A binder for this site on pteridine reductase from Pseudomonadota faces a mixed chemical problem. The surface is mostly loops, where aromatic rings and prolines lie among acidic and basic side chains, so nonpolar surface must be covered without stranding charges. The binding effects described here may be plausible, but they and the structures are computed, not measured.

Target sequence: MDKTALITGAAHRIGAQIVRTLHAAGYRVAVHYNTSRVQAEKLSAELNAQRPASAIAIPGDLTTSDFASKLVAVVSGKWGRLDVLINNAALYQPSDPDSADCAQWDTIIATNLRAPYLLSTAALPWLRRSTGVIINLTDIYALRPQFGYAAYCASKAGLVGLTKAMALDLAPQVRVNGIAPGPILWATDDNPKHRAAVIEKTPLGRLGTTTDIAAAVRYLADAPYVTGQILEVDGGRSIVI

Starting minibinder: SSYDFMTIEELKAEIAKLKRAIDGDGDDPDLLDELFPISGANLDDEEAKENHKRALEVLKARYARLKATLARKEREGQ

This is the structural model for those sequences.
């Protein structure tokens, strides 16, 4: 039976490129999305046109406590196995340092930290059977924080800790690693001076692409002696900020 | 009250810095990188626009608090 991957937040950009890269490597792919139905269904249809019954799109809100088990059940029920879990879905929001917003804090933590924990736990029986892997999308800002994003940065730092703790706990059957993206080229960056500033401070002299992140996912999926590691894919930016 | 630890000169400098960022003059690349860094987060176009709006709201709130603190200190002769 073909290997199976579940990717959260997979309808666009990094998530979609991870989906395409794993699908091209022969995986059946579950494309989780929250609100991006048209994009997720279009992606799934494109992949199914290449290989029938190789992709499904699954909606849901990761902040609800029972959704993680339901999501895993849909994937495992469809294909009978799970080899790779990619925790990519995240909420990226600034937080006001002078005014706590507990609802915002709870939503950021539930999406960025609790959901990877719940999904990993729900997926574990299947990942153990397949000698599978968990890959968590962190952020270079987890350990090199950005101004105005304390709740987000805390959530991604927590995810670094969770990655290492679960790598220890789930060895030897299941490997657990993280990828920390740096500045990645986005269609929405309209400010050329801002882009130039980031590039000037990036040792490789360019923004990364979604392909750079997906290549790291592909590597970690097949790297049998790598667990508990956070791979910065950032053009060197984290060593100079 | 939040910014009482700052001197009048420190307040004036920070207010001018935030005003440049809020006004979008865009000629200070270190300031843009500090306050609006390009993220590796997986946002679509609509999420990115909403995030930028929220970031501006946080900066404007800080700007307003600094201006209030400055006005009080100048009134009181600190």
């Amino acid at each position: 039976m073909d290997k199976t991957a579940l990717i959260t937040g997979a309808a666009h950009r990094i998530g979609a490129q991870i989906v395409r890269t794993l699908h091209a490597a022969g995986y059946r792919v579950a494309v989780h999305y929250n609100t991006s139905r048209v994009q997720a269904e279009k992606l799934s249809a494109e992949l199914n046109a290449q290989r029938p019954a190789s992709a499904i799109a699954i909606p849901g809100d990761l902040t609800t406590s029972d959704f993680a088990s339901k999501l895993v059940a849909v994937v495992s029920g469809k294909w009978g196995r799970l080899d790779v879990l990619i925790n990519n879905a995240a909420l990226y929001q600034p937080s006001d340092p002078d005014s706590a917003d507990c609802a915002q804090w709870d939503t950021i933590i539930a999406t960025n930290l609790r959901a990877p924990y719940l999904l990993s736990t729900a997926a574990l029986p299947w990942l153990r059977r397949s000698t599978g892997v968990i890959i968590n999308l962190t952020d270079i800002y987890a350990l090199r924080p950005q101004f105005g994003y304390a709740a987000y940065c805390a959530s991604k730092a927590g995810l670094v800790g969770l990655t290492k703790a679960m790598a220890l706990d789930l060895a030897p059957q299941v490997r657990v690693n993280g990828i920390a993206p740096g500045p990645i080229l986005w269609a929405t960056d309209d400010n050329p001076k801002h882009r130039a500033a980031v590039i000037e401070k990036t040792p490789l002299g360019r923004l990364g692409t979604t392909t750079d992140i997906a290549a790291a996912v592909r590597y970690l999926a097949d790297a049998p002696y790598v667990t508990g590691q956070i791979l910065e894919v950032d053009g060197g930016r984290s060593i100079v900020i | 009250s939040s910014y009482d630890f700052m001197t009048i000169e420190e307040l004036k400098a920070e207010i001018a810095k935030l005003k440049r960022a809020i006004d979008g003059d865009g000629d200070d690349p270190d300031l843009l990188d500090e306050l609006f860094p390009i993220s590796g987060a997986n946002l679509d176009d609509e999420e990115a626009k909403e995030n930028h709006k929220r970031a501006l709201e946080v900066l404007k709130a800080r700007y307003a608090r600094l201006k209030a603190t400055l006005a009080r200190k100048e009134r009181e002769g600190q």

Swapped residues belong to the binder, and the partners they touch belong to the target.

Ile38Thr + Ala55Tyr alters a loop isoleucine that contacts Pro183 and Val198, with a backbone hydrogen bond to Tyr141, and a helix 3 alanine that grazes Pro94 and Tyr149. Against the start, the pair is predicted to give a better binder, and it becomes the working design. Thr38 trades the Tyr141 bond for contact with Trp186. Tyr55 lies against Pro94, Phe147 and Tyr149 and hydrogen-bonds to the Phe147 backbone. Covering these rings may help, though neither swap is tested alone.

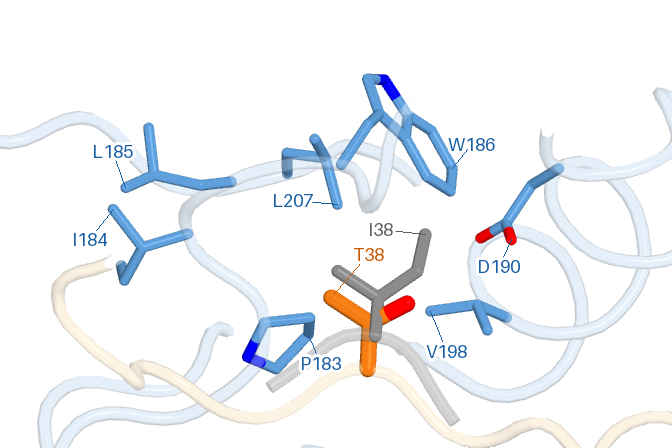
Ile38Thr near target Pro183, Trp186 and Val198, with the old side chain gray, the new one orange and target residues blue. Throughout, dashed lines are the polar contacts of just the one model drawn; the text follows the consensus of the predictions, so the two can differ.

Asp27Gln + Pro37Gln + Thr38Val changes three loop residues: Asp27 has no lasting partner, Pro37 meets Tyr141 and Gln146, and Thr38 meets Pro183, Trp186 and Val198. The prediction is a large impairment, so the working design stands. Gln27 only brushes the target, Gln37 bonds to Tyr92 through its backbone, and Val38 holds no stable contact. Since isoleucine is tolerated at 38, a loop loosened by losing proline may matter more than the missing hydroxyl.

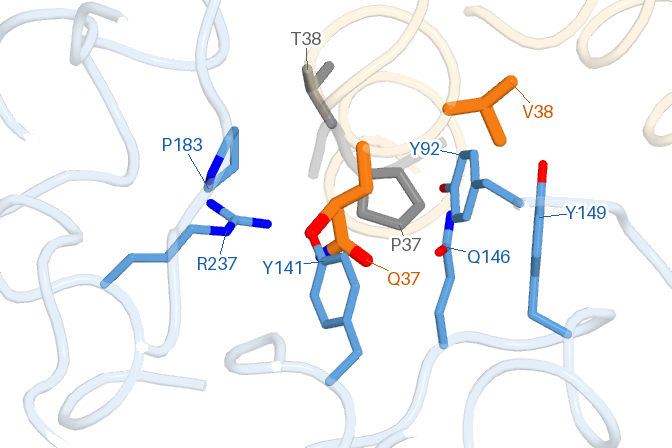
Thr38Val and Pro37Gln near target Tyr92, Tyr141 and Pro183, with the old binder laid onto the new pose.

In Leu35Met + Leu43Gln + Asn51Leu, Leu35 starts against Phe147, the Leu43 backbone bonds to Arg13, and Asn51 touches Tyr92 and hydrogen-bonds to Tyr149. With these swaps, the complex is expected to be far less stable, and they are dropped. No reliable binding geometry emerges. Leucine cannot reproduce the side-chain hydrogen bond of Asn51, which is one possible cause.

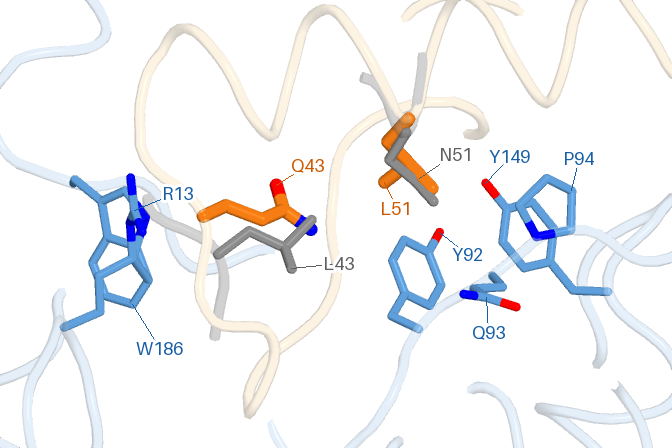
Asn51Leu and Leu43Gln near target Arg13, Tyr92 and Tyr149.

Gly24Lys + Leu32Arg replaces a loop glycine that skims Asn191 and a helix 2 leucine resting on Lys193 and His194. Carrying both, the binder is greatly impaired in predicted binding, and neither is kept. Lys24 finds no regular partner. Arg32 hydrogen-bonds to His194, but binder Asp30 loses its salt bridge to Lys201 and binder Phe36 leaves His194. Added positive charge probably suits this lysine-bearing target helix poorly.

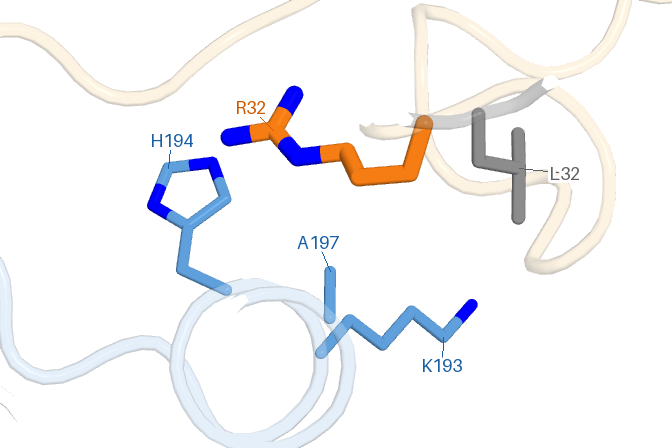
Leu32Arg near target Lys193, His194 and Ala197.

Pro29Leu + Leu59Tyr acts on a helix 2 proline touching Glu200 and a helix 3 leucine touching Phe147. The pair sharply weakens modelled binding and is discarded. The binder's placement becomes uncertain, so contacts cannot explain the result.

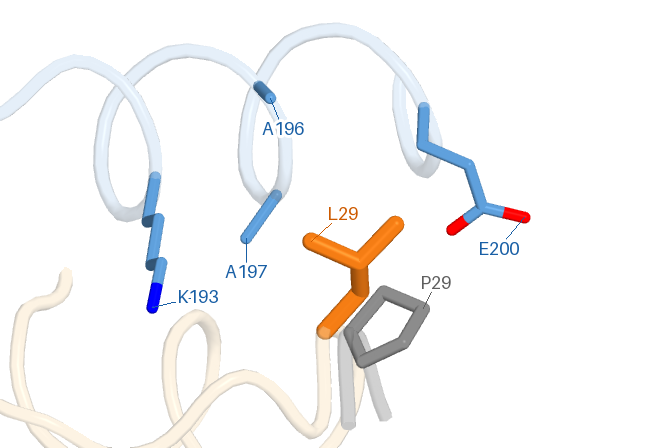
Pro29Leu near target Ala197 and Glu200.

Phe36Gly + Asn51Tyr removes a loop ring from His194 and the amide that sits by Tyr92 and Tyr149. Against the working design, this is predicted to leave a much poorer binder and is not adopted. No dependable pose is found. Glycine gives up the ring contact and tyrosine may crowd position 51, so either could be responsible.

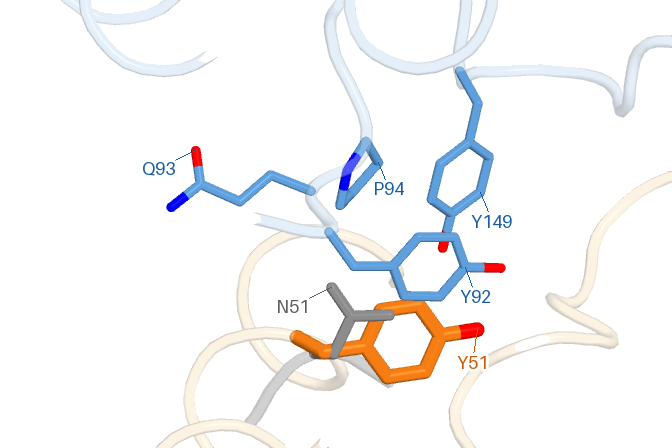
Asn51Tyr near target Tyr92, Pro94 and Tyr149.

Asp30Asn + Arg54Val neutralizes a helix 2 aspartate paired with Lys201 and a helix 3 arginine lying on Pro94. The prediction is a probable improvement, and this becomes the working design. Asn30 hydrogen-bonds to Lys201, and Val54 keeps the Pro94 contact. Binder Gly40 gains a backbone bond to Asp139, and binder Asn51 reaches Pro94. The salt bridge appears dispensable, and the gain may come from closer seating nearby.

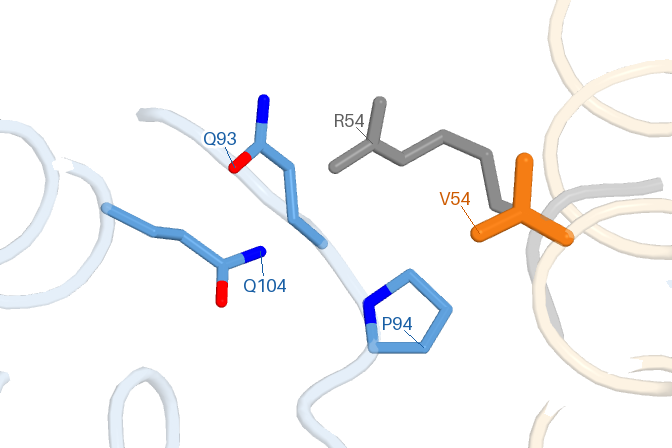
Arg54Val near target Gln93 and Pro94.

Pro37Gln + Leu43Arg changes loop residues that contact Tyr141 and Gln146, and Tyr92 and Ala187, respectively. If the binder acquires them, the modelled complex is far less stable, so the working design is retained. The pose is unresolved. Losing proline may again loosen the loop, and Arg43 could be repelled by target Arg13.

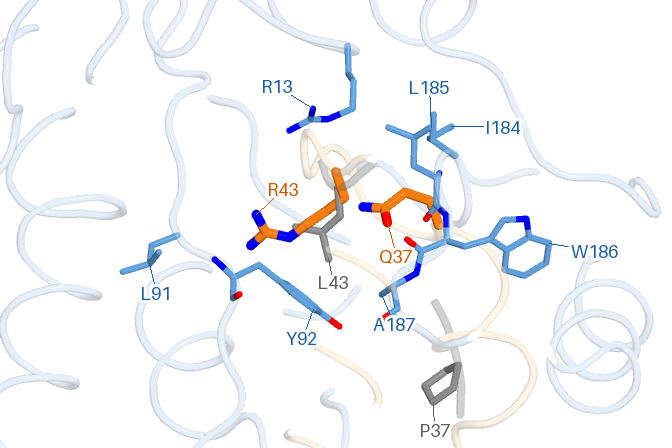
Pro37Gln and Leu43Arg, laid onto the earlier design's pose, near target Arg13, Tyr92 and Ala187.

In Pro29Arg + Asn51Met + Val54Leu, Pro29 starts against Glu200 and Val54 against Pro94, while Asn51 hydrogen-bonds to Tyr149 and the Ala187 backbone. Carrying this set, the binder is severely impaired in computed binding, and the set is dropped. No trustworthy pose results. Each replacement of Asn51 so far removes its amide and accompanies a large loss, suggesting that a compact polar group matters there.

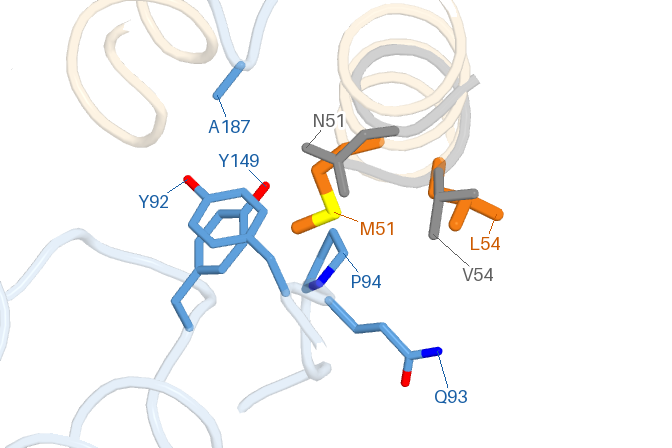
Asn51Met and Val54Leu, laid onto the earlier design's pose, near target Pro94, Tyr149 and Ala187.

Phe36Tyr + Val58Ile slightly enlarges the ring on His194 and a helix 3 valine on Asp96. The pair greatly weakens predicted binding and is not kept. Tyr36 still meets His194, and Ile58 spreads onto Pro94 and Ser95, but the binder shifts: its Asp33 loses contact with Ala197 and Lys201, and its Pro37 with Gln146. Even small additions may upset a close fit.

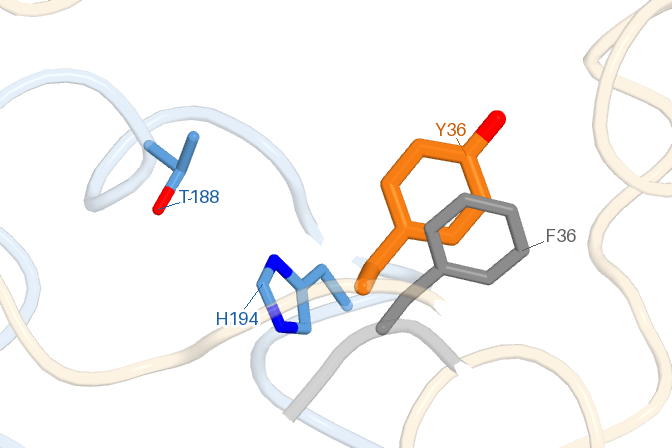
Phe36Tyr near target Thr188 and His194.

Tyr3Asn + Asp33Ser + Phe36Tyr alters a tyrosine hydrogen-bonded to Asp98, a helix 2 aspartate salt-bridged to Arg237, and the ring on His194. These are predicted to make a far poorer binder than the working design, which stays. No convincing pose forms. Shortening residues 3 and 33 plausibly costs their polar links, though Tyr36 could also contribute.

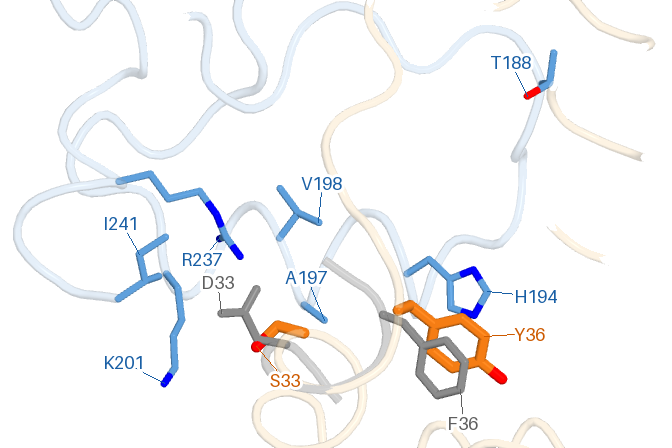
Asp33Ser and Phe36Tyr near target His194, Lys201 and Arg237.

Asn30Tyr + Asp33Asn + Arg65Phe replaces the hydrogen bond partner of Lys201, the salt bridge partner of Arg237, and a helix 3 arginine paired with Asp96 and Asp98. The forecast is a large impairment, and the swaps are set aside. The binder cannot be placed with confidence. Removing complementary charges from separate patches is a likely cause.

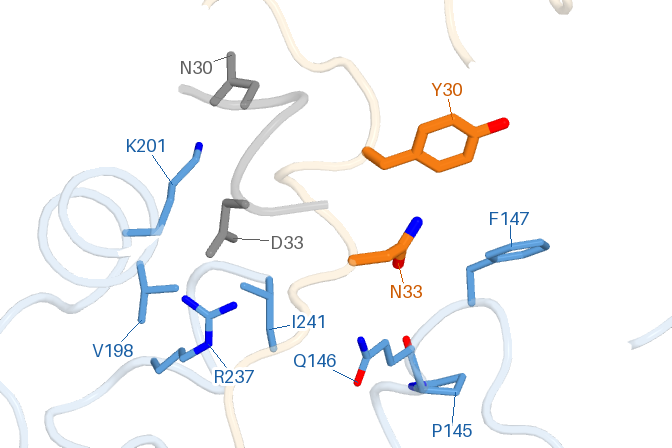
Asp33Asn and Asn30Tyr, laid onto the earlier design's pose, near target Phe147, Lys201 and Arg237.

Asn30Asp + Phe36Tyr restores the original acid facing Lys201 and adds a hydroxyl to the ring on His194. With both, the complex is expected to be much less stable, so neither is carried forward. The pose is again uncertain. Asp30 is tolerated in earlier designs, whereas every design with Tyr36 fares badly, so suspicion falls on the hydroxyl.

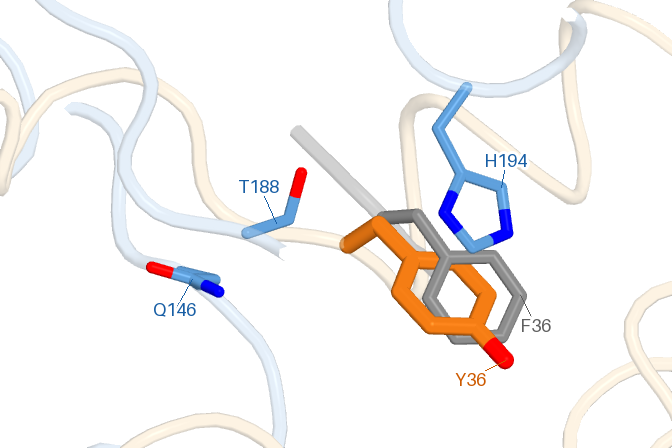
Phe36Tyr near target Gln146, Thr188 and His194.

Asn42Asp + His52Phe changes a loop asparagine hydrogen-bonded to Arg13 and the Ile14 backbone, and a helix 3 histidine that touches Thr188 and hydrogen-bonds to Asp189. Carrying them, the binder is impaired in predicted binding, and the working design stands. Asp42 forms a salt bridge with Arg13, but binder Asp44 loses its own, so the charge pair may simply be relocated. Phe52 keeps its neighbors but cannot hydrogen-bond to Asp189.

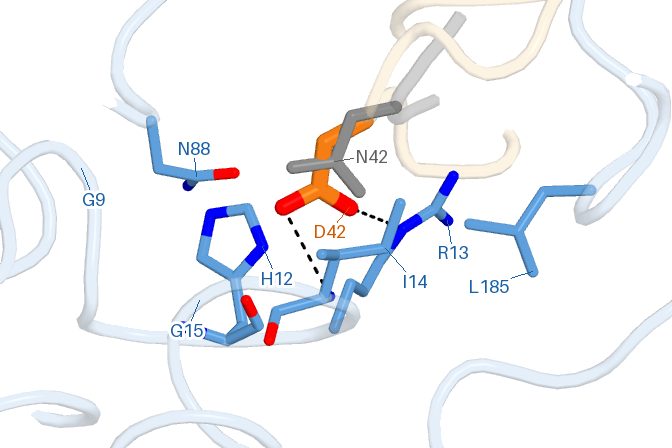
Asn42Asp near target Arg13 and Ile14.

Glu34Met + Val54Arg + Tyr55Ala replaces a helix 2 glutamate with no consistent partner and reverts Val54, on Pro94, and Tyr55, on Pro94, Phe147 and Tyr149. The set strengthens modelled binding and becomes the working design. The pose shifts. Met34 lies along Phe147, Gly148 and Tyr149, binder Asn30 and Leu31 join it at Phe147, and Arg54 and Ala55 touch Pro94. Flexible, nonpolar methionine seems to take over the aromatic patch that Tyr55 vacates, although its effect is not isolated.

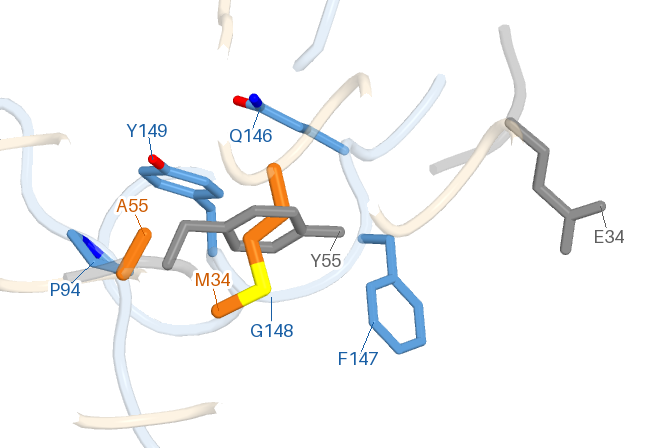
Tyr55Ala and Glu34Met near target Pro94, Phe147 and Tyr149.

Asn42Leu + His52Arg acts on an asparagine that touches Ile14 and bonds to its backbone, and a histidine now without a regular partner. The pair is predicted to give a better binder than the working design and is carried forward. Leu42 rests on Tyr92, with a backbone bond to Arg13, and Arg52 hydrogen-bonds to the Thr188 backbone. Binder Thr38 also gains a backbone bond to Leu185. Nonpolar cover for the ring and a longer hydrogen bond donor may both help.

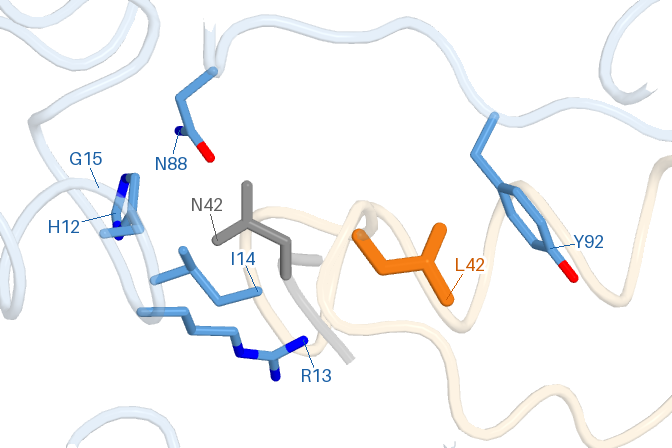
Asn42Leu near target Arg13, Ile14 and Tyr92.

This last design is the best overall, with a confidently modelled interface and predicted binding far better than the start. It carries Asp30Asn + Glu34Met + Ile38Thr + Asn42Leu + His52Arg.

Final sequence: SSYDFMTIEELKAEIAKLKRAIDGDGDDPNLLDMLFPTSGALLDDEEAKENRKRALEVLKARYARLKATLARKEREGQ

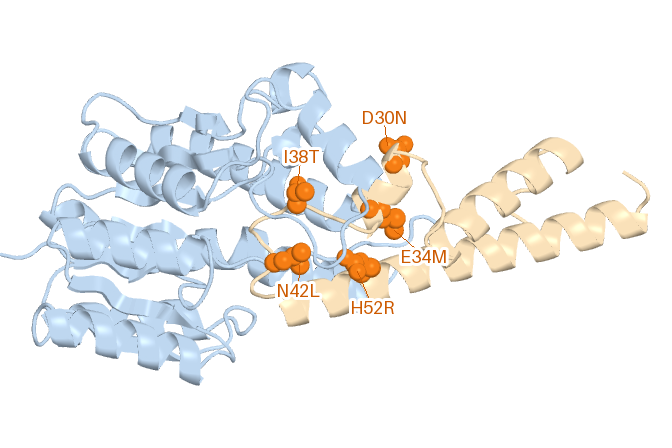
The final complex, with the target pale blue, the binder pale orange and side chains that differ from the start as orange spheres.

The predictions favor nonpolar cover for the target's rings: binder Met34 on Phe147 and Tyr149, Pro37 and Leu42 on Tyr92, and Phe36 on His194. They also favor a compact Thr38 beside target Pro183 to Trp186, the amide of Asn51 at Tyr149, and the positive charge of Arg65 at Asp96 and Asp98. Binder position 54 accepts arginine or valine, and 55 can be small when Met34 is present. The predictions disfavor tyrosine or glycine at 36, bulkier side chains at 51, arginine at 32, and replacing Pro29, Asp33, Pro37 or Leu43. Because every swap comes with others, each of these preferences remains an inference.